# Substitutions in an antibody Fv against a DUF7352 protein

The target is a DUF7352 domain-containing protein from Halomonadaceae.

Target sequence: MKTILKYRLDASGNDTSLTLTDGFRVVRTEYIPAEKRVHLWVEVPLKAGTPETRVDFRVIASGQPIGDDFGYVGTALDTHAPEAYHVFNRVAEQVAQSSGGDHLVRVA

Starting Fv, with heavy (HC) and light (LC) chains each numbered sequentially: VH: EVQLQQSGAELVRAGSSVKMSCKASGYTFTKYAMNWVKQRPGQGLEWIGYINPGTGKTKYNEKFKGKTTLTVDKSSSTAYMQLRSLTSEDSAVYFCARWLDSSGDLILRYWGQGTTLTVSS VL: DIQMTQTTSSLSASLGDRVTISCRASQDVDNYLNWYQQKPDGTVKLLIYYMVLLASGVPSRFSGSGSGTDYSLTISNLEQEDIATYFCQQDDDSPPTFGGGTKLEIK

Computed backbone of the complex, before any changes:
Amino acid sequence: MKTILKYRLDASGNDTSLTLTDGFRVVRTEYIPAEKRVHLWVEVPLKAGTPETRVDFRVIASGQPIGDDFGYVGTALDTHAPEAYHVFNRVAEQVAQSSGGDHLVRVA
Amino acid sequence: EVQLQQSGAELVRAGSSVKMSCKASGYTFTKYAMNWVKQRPGQGLEWIGYINPGTGKTKYNEKFKGKTTLTVDKSSSTAYMQLRSLTSEDSAVYFCARWLDSSGDLILRYWGQGTTLTVSS
Amino acid sequence: DIQMTQTTSSLSASLGDRVTISCRASQDVDNYLNWYQQKPDGTVKLLIYYMVLLASGVPSRFSGSGSGTDYSLTISNLEQEDIATYFCQQDDDSPPTFGGGTKLEIK
């Protein structure tokens, strides 16, 4: 069983750290000018006991640099200005189930 | 394990002020906002505000601006809430609570045990 | 402010029952709805976040749902430890607000 949930990202250059159910998949991005945020629609499993994954998201404008450790997720267009906001996420080297404390996992 | 240990019950007179504490352990104190929640007897819960311990930035529910001051001591991993000009309306249990993550969404994953405040006339 | 209403302030049920606790928002809060449990000793814990996700350590007999402005917490196979007061809370718009709570008792 699975569902689609909406998550909110800061579009001002700061990272947003989300706690997502393992097996998640981002299916759509959209920029909301009134909030100055990017919304994500994320397919998530609803199976009880599914591990949680901490994922860092970063939003950049066209031409801004992003580190090679980030993977592309999607682009949200501003319908009120000629701006595009590109969403990236970062997977951790550390496997969540083999370590205590905060866990970062790779996103396929 | 994340733990939030709050200071003991307070009995104070109307018109005075009180400062209560919330000592955090089991996580990096500066990474997660500390929230405060009020519960009057037989009533629901009210969000008071939060403080970001890393930056010192606060956000208050408009209802509690002027009544409440939130501070932190990073060296002791302790958050504080001061209430002033106390009235009987301030008699309540006060909780500290930490966010789930750094998303900015108010999901209160970890709760202190609560501090009971009784304001006498 | 978004008003959260739990019209049932107290509810009695038998062990093993399926119980549904309702919460209504004054506007659609999407999946920005959380549920908390407060035990009789006053301790509070997170049960459900983003309307449907179980917090770590919460039994699978708890589930959440919502449609429009109406949200529900369901407890299947009620157990003695489920004696508590249950609060919904929205985080769609500032300030975040809570329902008045529903006290669950075992008869």

All structures and binding outcomes here are computational predictions, and none has been measured.

## 1. LC Y32D

Adding LC Y32D to the binder is predicted to make binding much weaker. In CDR-L1, Y32 packs against target K6 and R8 and hydrogen-bonds to the K6 backbone and to R8. Aspartate complements their charge but lacks the ring, and the variant finds no reliable pose. The starting Fv remains the working design, which changes only when a variant improves on it.

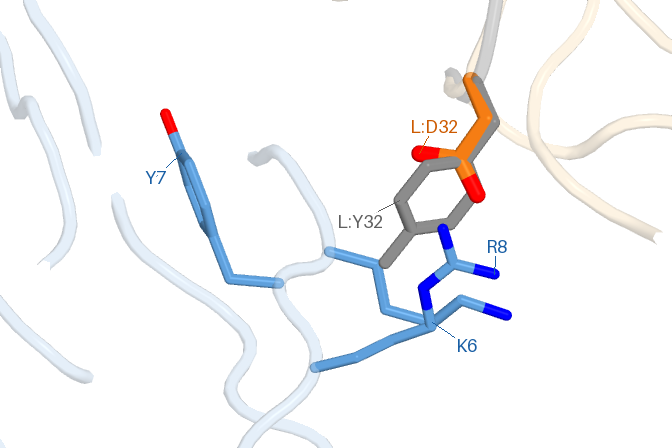
LC Y32D overlaid on the earlier pose near target K6, Y7 and R8, with the old side chain gray, the new one orange and the target blue. In every panel, a dashed line is a polar contact in that particular model; the discussion ignores those that don't recur across predictions.

## 2. LC N31D

LC N31D on the target: probable severe impairment. N31, also in CDR-L1, rests against target L5 and hydrogen-bonds to the K6 backbone. Aspartate is similar in shape, yet the complex becomes uncertain, perhaps because a carboxylate cannot donate a hydrogen bond and suits a leucine neighbor poorly.

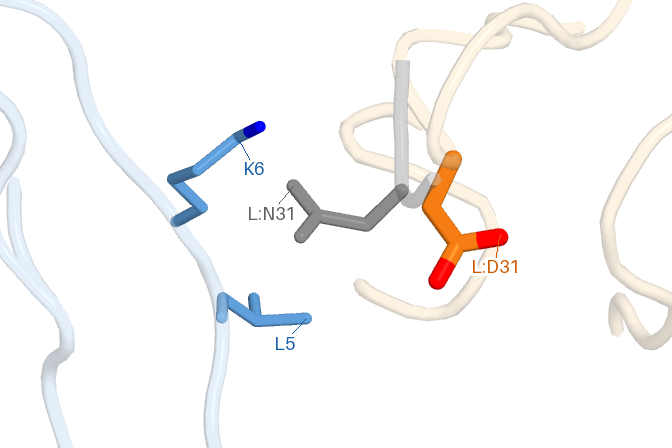
LC N31D beside target L5 and K6.

## 3. LC N31G + Y32N + L53I

Predicted binding under LC N31G + Y32N + L53I is greatly impaired. The substitutions remove the side chain at 31, take away the ring at 32 and reshape a CDR-L2 leucine that lies against target L5. No dependable pose emerges, and their effects cannot be separated.

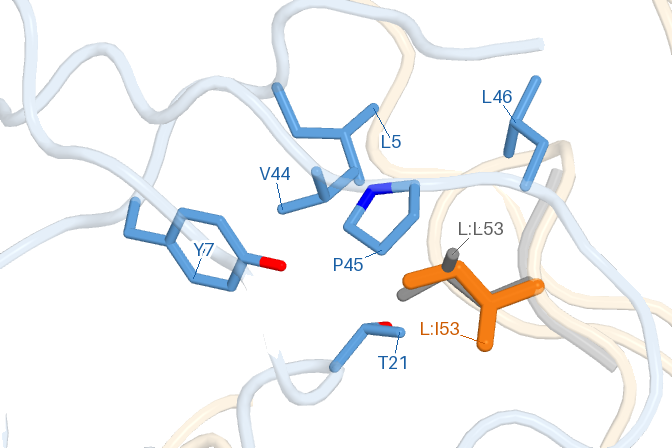
LC L53I overlaid on the earlier pose near target L5, Y7, V44 and L46.

## 4. LC D91Q

What LC D91Q produces in the model is weaker binding. D91 in CDR-L3 holds target R8 through a salt bridge and a backbone hydrogen bond, whereas neutral glutamine makes no lasting contact. The binder shifts: LC D92 gains a salt bridge to R8, but HC D105 loses its own, and LC Y32 leaves target K6. The charge at 91 appears to help organize this region.

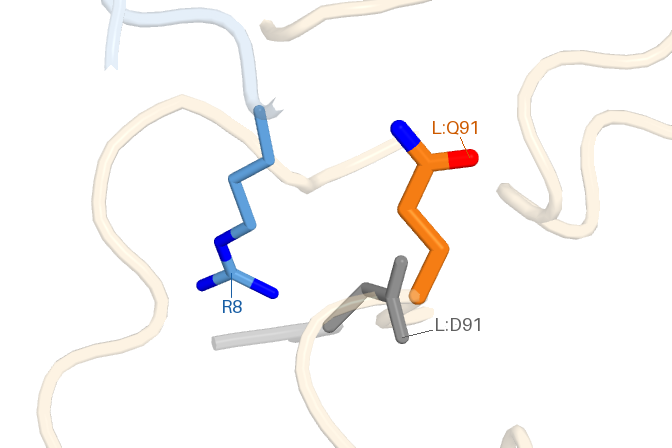
LC D91Q beside target R8.

## 5. LC N31V

Judged against the working design, LC N31V is expected to diminish binding sharply. Valine might suit target L5, but it branches close to the backbone and has no amide to offer the K6 backbone. The model cannot place the variant with confidence, which suggests that hydrophobicity alone is insufficient here.

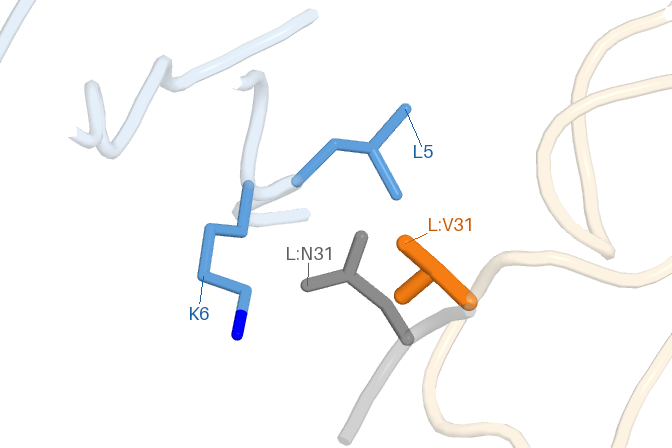
LC N31V beside target L5 and K6.

## 6. HC D101S + HC D105G + LC D91G

HC D101S + HC D105G + LC D91G is predicted to weaken binding greatly. In CDR-H3, D101 hydrogen-bonds to the side chain and backbone of target T19, while HC D105 and LC D91 both pair with target R8. Removing all three carboxylates leaves no credible pose, though the share of each is unknown.

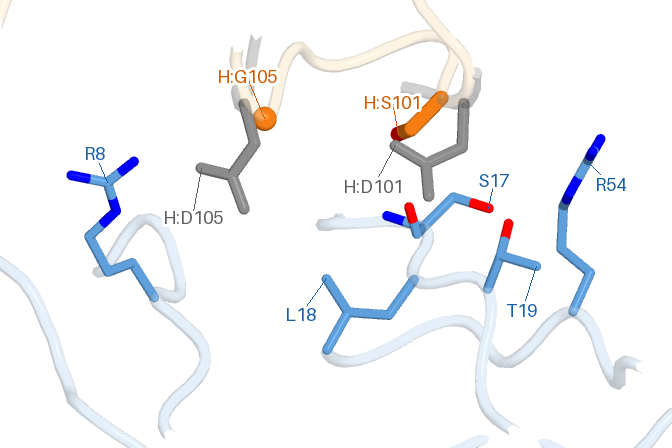
HC D101S and D105G overlaid on the earlier pose near target R8, S17, T19 and R54.

## 7. HC S102D

Adding HC S102D should leave predicted binding about the same. S102 in CDR-H3 only grazes target S17, and aspartate brushes S17 and R54 without forming a salt bridge. HC R98 gains one with target D102, while HC L100 loses its packing on target T19. The serine stays.

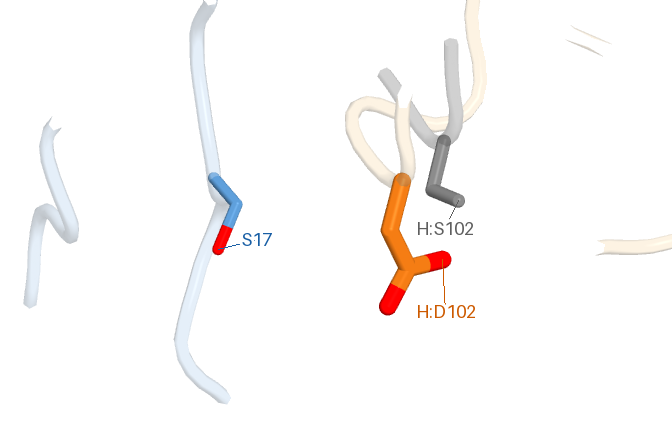
HC S102D beside target S17.

## 8. LC Y32F

LC Y32F on the target: probable improvement. Phenylalanine keeps the packing against target K6 and R8 but gives up both of tyrosine's hydrogen bonds, and HC L100 loses contact with target T19. Together with Y32D, this suggests that the ring, lying against the long basic side chains, matters more than the hydroxyl. The contacts do not explain the gain itself. This variant becomes the working design.

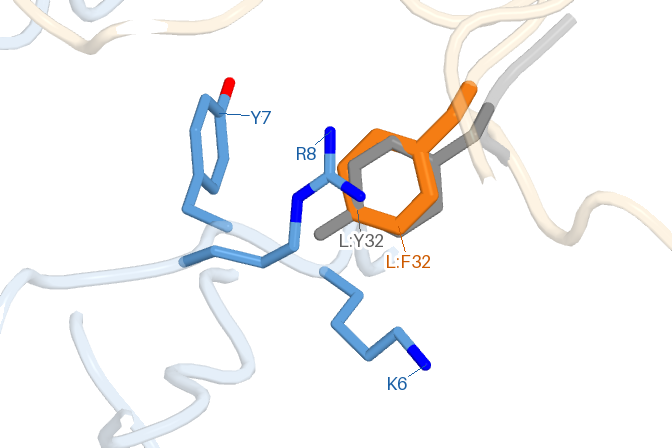
LC Y32F beside target K6, Y7 and R8.

## 9. LC N31Q

Modelled binding under LC N31Q is severely impaired. Like asparagine, glutamine packs on target L5 and K6 and bonds to the K6 backbone, but the pose moves, possibly to accommodate its extra length. HC D101 loses a hydrogen bond to target T19, HC S103 its backbone pairing with target S17, and LC V52 its contact with L5. HC R98 also approaches the similarly charged target R54. New packing by HC L100 and D101 apparently fails to compensate.

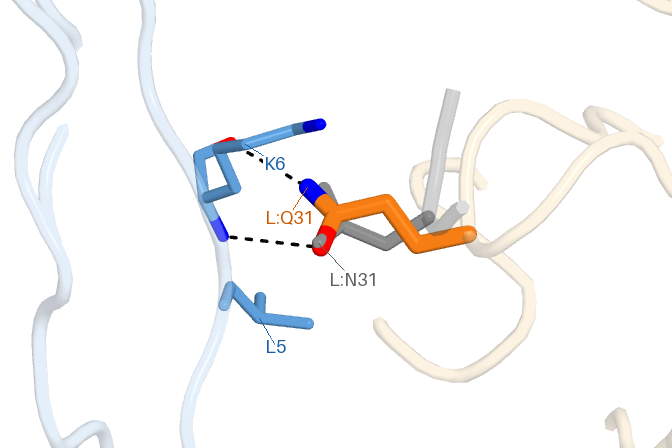
LC N31Q beside target L5 and K6.

## 10. HC S102N

What HC S102N produces is essentially unaltered predicted binding. Asparagine only skims target T16 and S17, adding little to serine's slight contact. HC Y110 and LC S56 pick up contacts near the target's C-terminus without evident benefit, and the substitution is not kept.

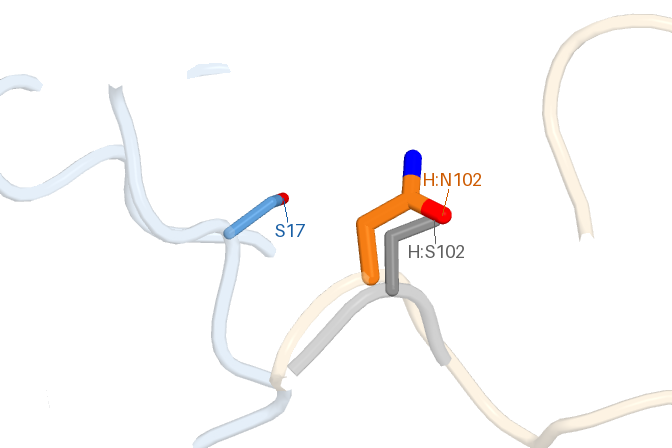
HC S102N beside target S17.

## 11. HC Y27N

Against the working design, HC Y27N confers no appreciable change in computed binding. Neither residue at this CDR-H1 position touches the target consistently. The pose nevertheless shifts: HC D101 trades a hydrogen bond to target T19 for packing on S17 and L18, and the HC L100 backbone bonds to target R54. The tyrosine is retained.

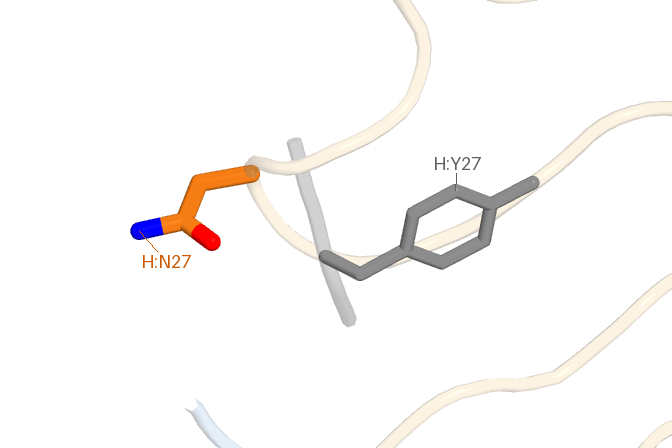
HC Y27N, with the old binder overlaid on the new pose and no target residue near enough to draw.

## 12. HC Y32F + HC D101S + LC L53F

HC Y32F + HC D101S + LC L53F is predicted to weaken binding drastically. HC Y32 loses the hydroxyl that bonds to target R54, HC D101 loses its carboxylate beside target T19, and a bulky ring replaces the leucine against target L5. Any of these could explain why no convincing complex forms.

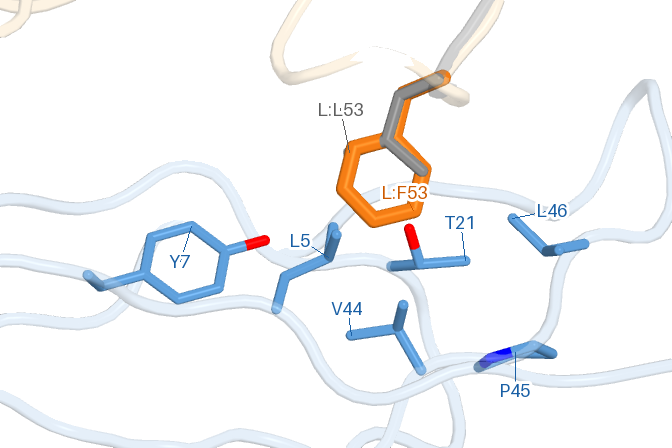
LC L53F overlaid on the earlier pose near target L5, Y7, V44 and L46.

## 13. HC S102T + HC S103N + LC N31Q

Adding HC S102T + HC S103N + LC N31Q is expected to make binding tighter. The pose shifts, and T102 takes over the backbone pairing with target S17 from position 103, adding another hydrogen bond to that backbone. N103 now bonds to the backbone of target R8 and packs on L18, while Q31 keeps the contacts of N31. HC L100 and D101 gain packing on target T19 and L18, respectively, although LC D92 loses its bond to R8 and HC R98 nears target R54.

Since N31Q alone is strongly unfavorable, the two HC substitutions seem to suit the pose that accompanies glutamine, but neither can be credited separately. All three enter the working design.

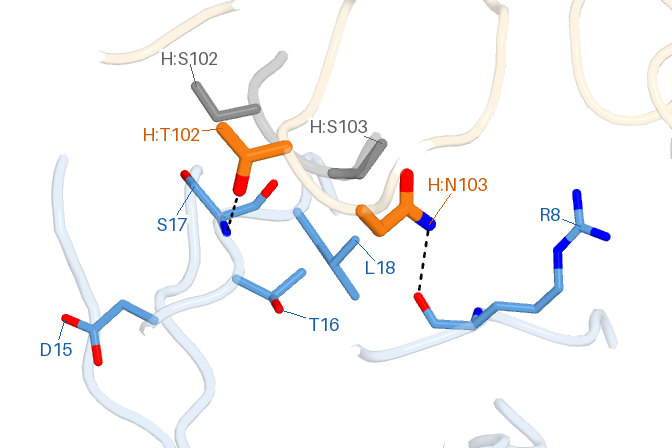
HC S102T and S103N near target R8, T16, S17 and L18.

## 14. HC T102H + LC F32D + LC L54H

HC T102H + LC F32D + LC L54H on the target: probable severe impairment. H102 retains only the backbone pairing with target S17, and HC N103 moves from target R8 and L18 toward D15 and T16. H54 in CDR-L2 loses leucine's faint contact with target A48 and E52. D32 forms a salt bridge with R8 but sacrifices the ring's packing, a plausible contributor given variant 1.

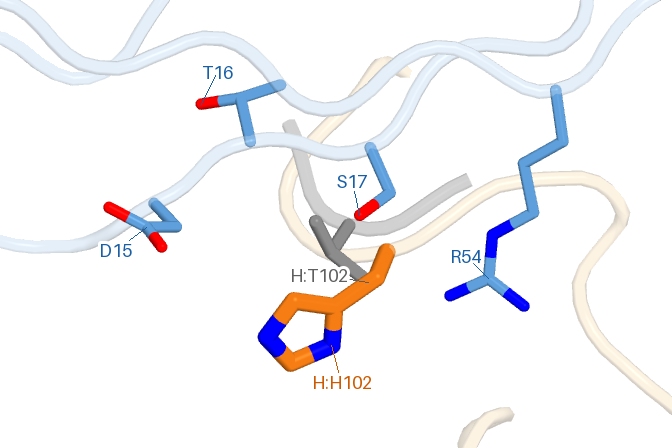
HC T102H near target D15, T16, S17 and R54.

## 15. HC G104S + LC F32I + LC L54Y

Predicted binding under HC G104S + LC F32I + LC L54Y is greatly impaired. Position 104 makes no steady contact either way, and Y54 gains packing on target A48. I32, however, scarcely reaches target R8 and leaves K6. As the binder shifts, LC D30 gains a salt bridge to R8, but contacts with target T19 and L5 are lost. The missing ring is again a suspect, though not isolated.

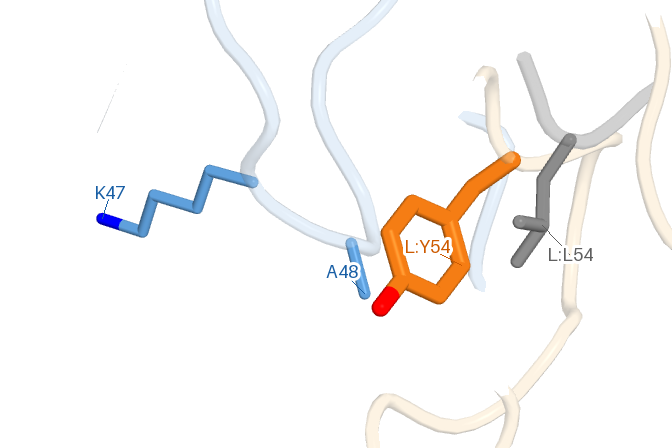
LC L54Y beside target K47 and A48.

## 16. LC S56A

What LC S56A produces in the model is practically unaltered binding. This CDR-L2 serine lightly touches target E52 and A96, and alanine still grazes E52. The hydroxyl seems dispensable, but the substitution offers no gain and is set aside.

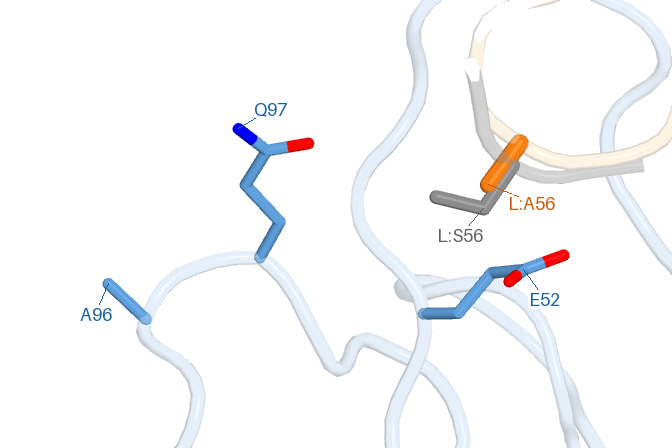
LC S56A near target E52, A96 and Q97.

## 17. LC L54I

Compared with the working design, LC L54I confers little change in expected binding. Isoleucine packs on target A48, which leucine only brushes, and HC D101 gains a salt bridge to target R54. Extra contacts need not add up to an advantage, and leucine stays.

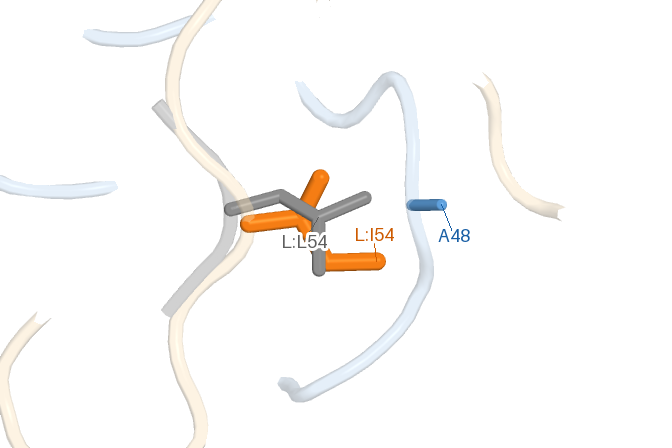
LC L54I beside target A48.

## 18. HC T102Y

HC T102Y is predicted to weaken binding. Tyrosine packs on target D15 and S17 and preserves the backbone pairing, but lacks threonine's additional bond to S17. HC N103 abandons target R8 and L18 for D10, and HC D101 loses packing on target T19, despite new contacts elsewhere with target R54. As with histidine, a large ring appears to displace neighboring residues. Threonine is retained.

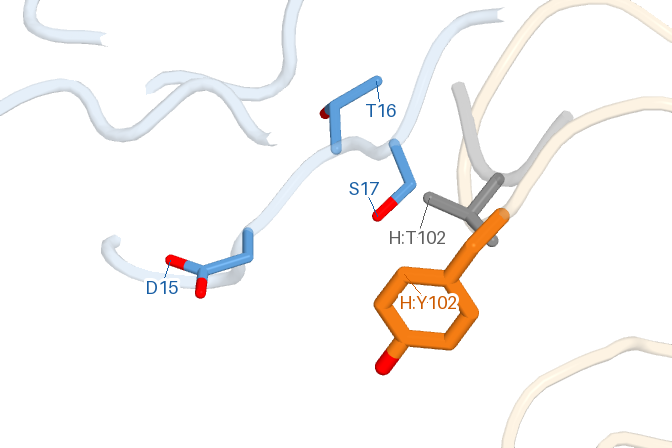
HC T102Y near target D15, T16 and S17.

## The final design and what the predictions favor

The best design is variant 13, carrying HC S102T + S103N and LC N31Q + Y32F. It has a confidently modelled interface and is predicted to bind far better than the starting Fv.

Final sequence: VH: EVQLQQSGAELVRAGSSVKMSCKASGYTFTKYAMNWVKQRPGQGLEWIGYINPGTGKTKYNEKFKGKTTLTVDKSSSTAYMQLRSLTSEDSAVYFCARWLDTNGDLILRYWGQGTTLTVSS VL: DIQMTQTTSSLSASLGDRVTISCRASQDVDQFLNWYQQKPDGTVKLLIYYMVLLASGVPSRFSGSGSGTDYSLTISNLEQEDIATYFCQQDDDSPPTFGGGTKLEIK

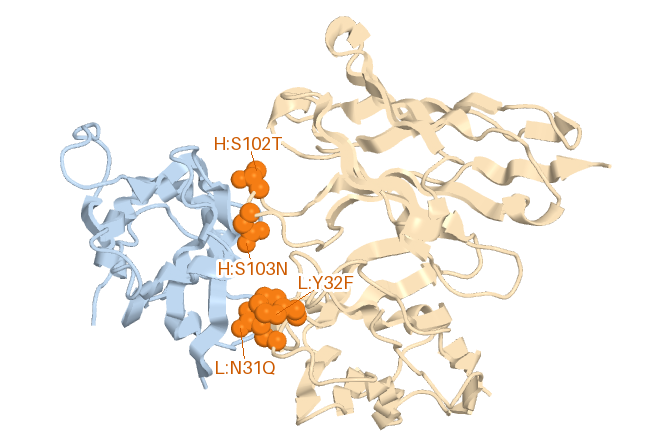
The final complex, with the target pale blue, the binder pale orange and side chains that differ from the start shown as orange spheres.

At target K6 and R8, the predictions favor an aromatic ring at LC 32, preferably phenylalanine, surrounded by carboxylates. LC D30 pairs with K6, and LC D91 and HC D105 with R8; of these, only D91 is tested alone. LC 31 favors an amide that reaches the K6 backbone, with glutamine succeeding only alongside HC T102 and N103.

Along target S17 to T19, they favor compact polar side chains at HC 101 to 103 that can hydrogen-bond to the target backbone. The design also retains LC Y50, V52 and L53 against the hydrophobic patch around target L5, and hydrogen bonds from HC Y32 to target R54 and LC Y49 to target E52, although their separate contributions are untested.

The changes to avoid are removing the ring at LC 32, neutralizing LC D91, altering LC N31 alone and placing a bulky ring at HC 102. The single substitutions tried at HC 27, LC 54 and LC 56 make little predicted difference.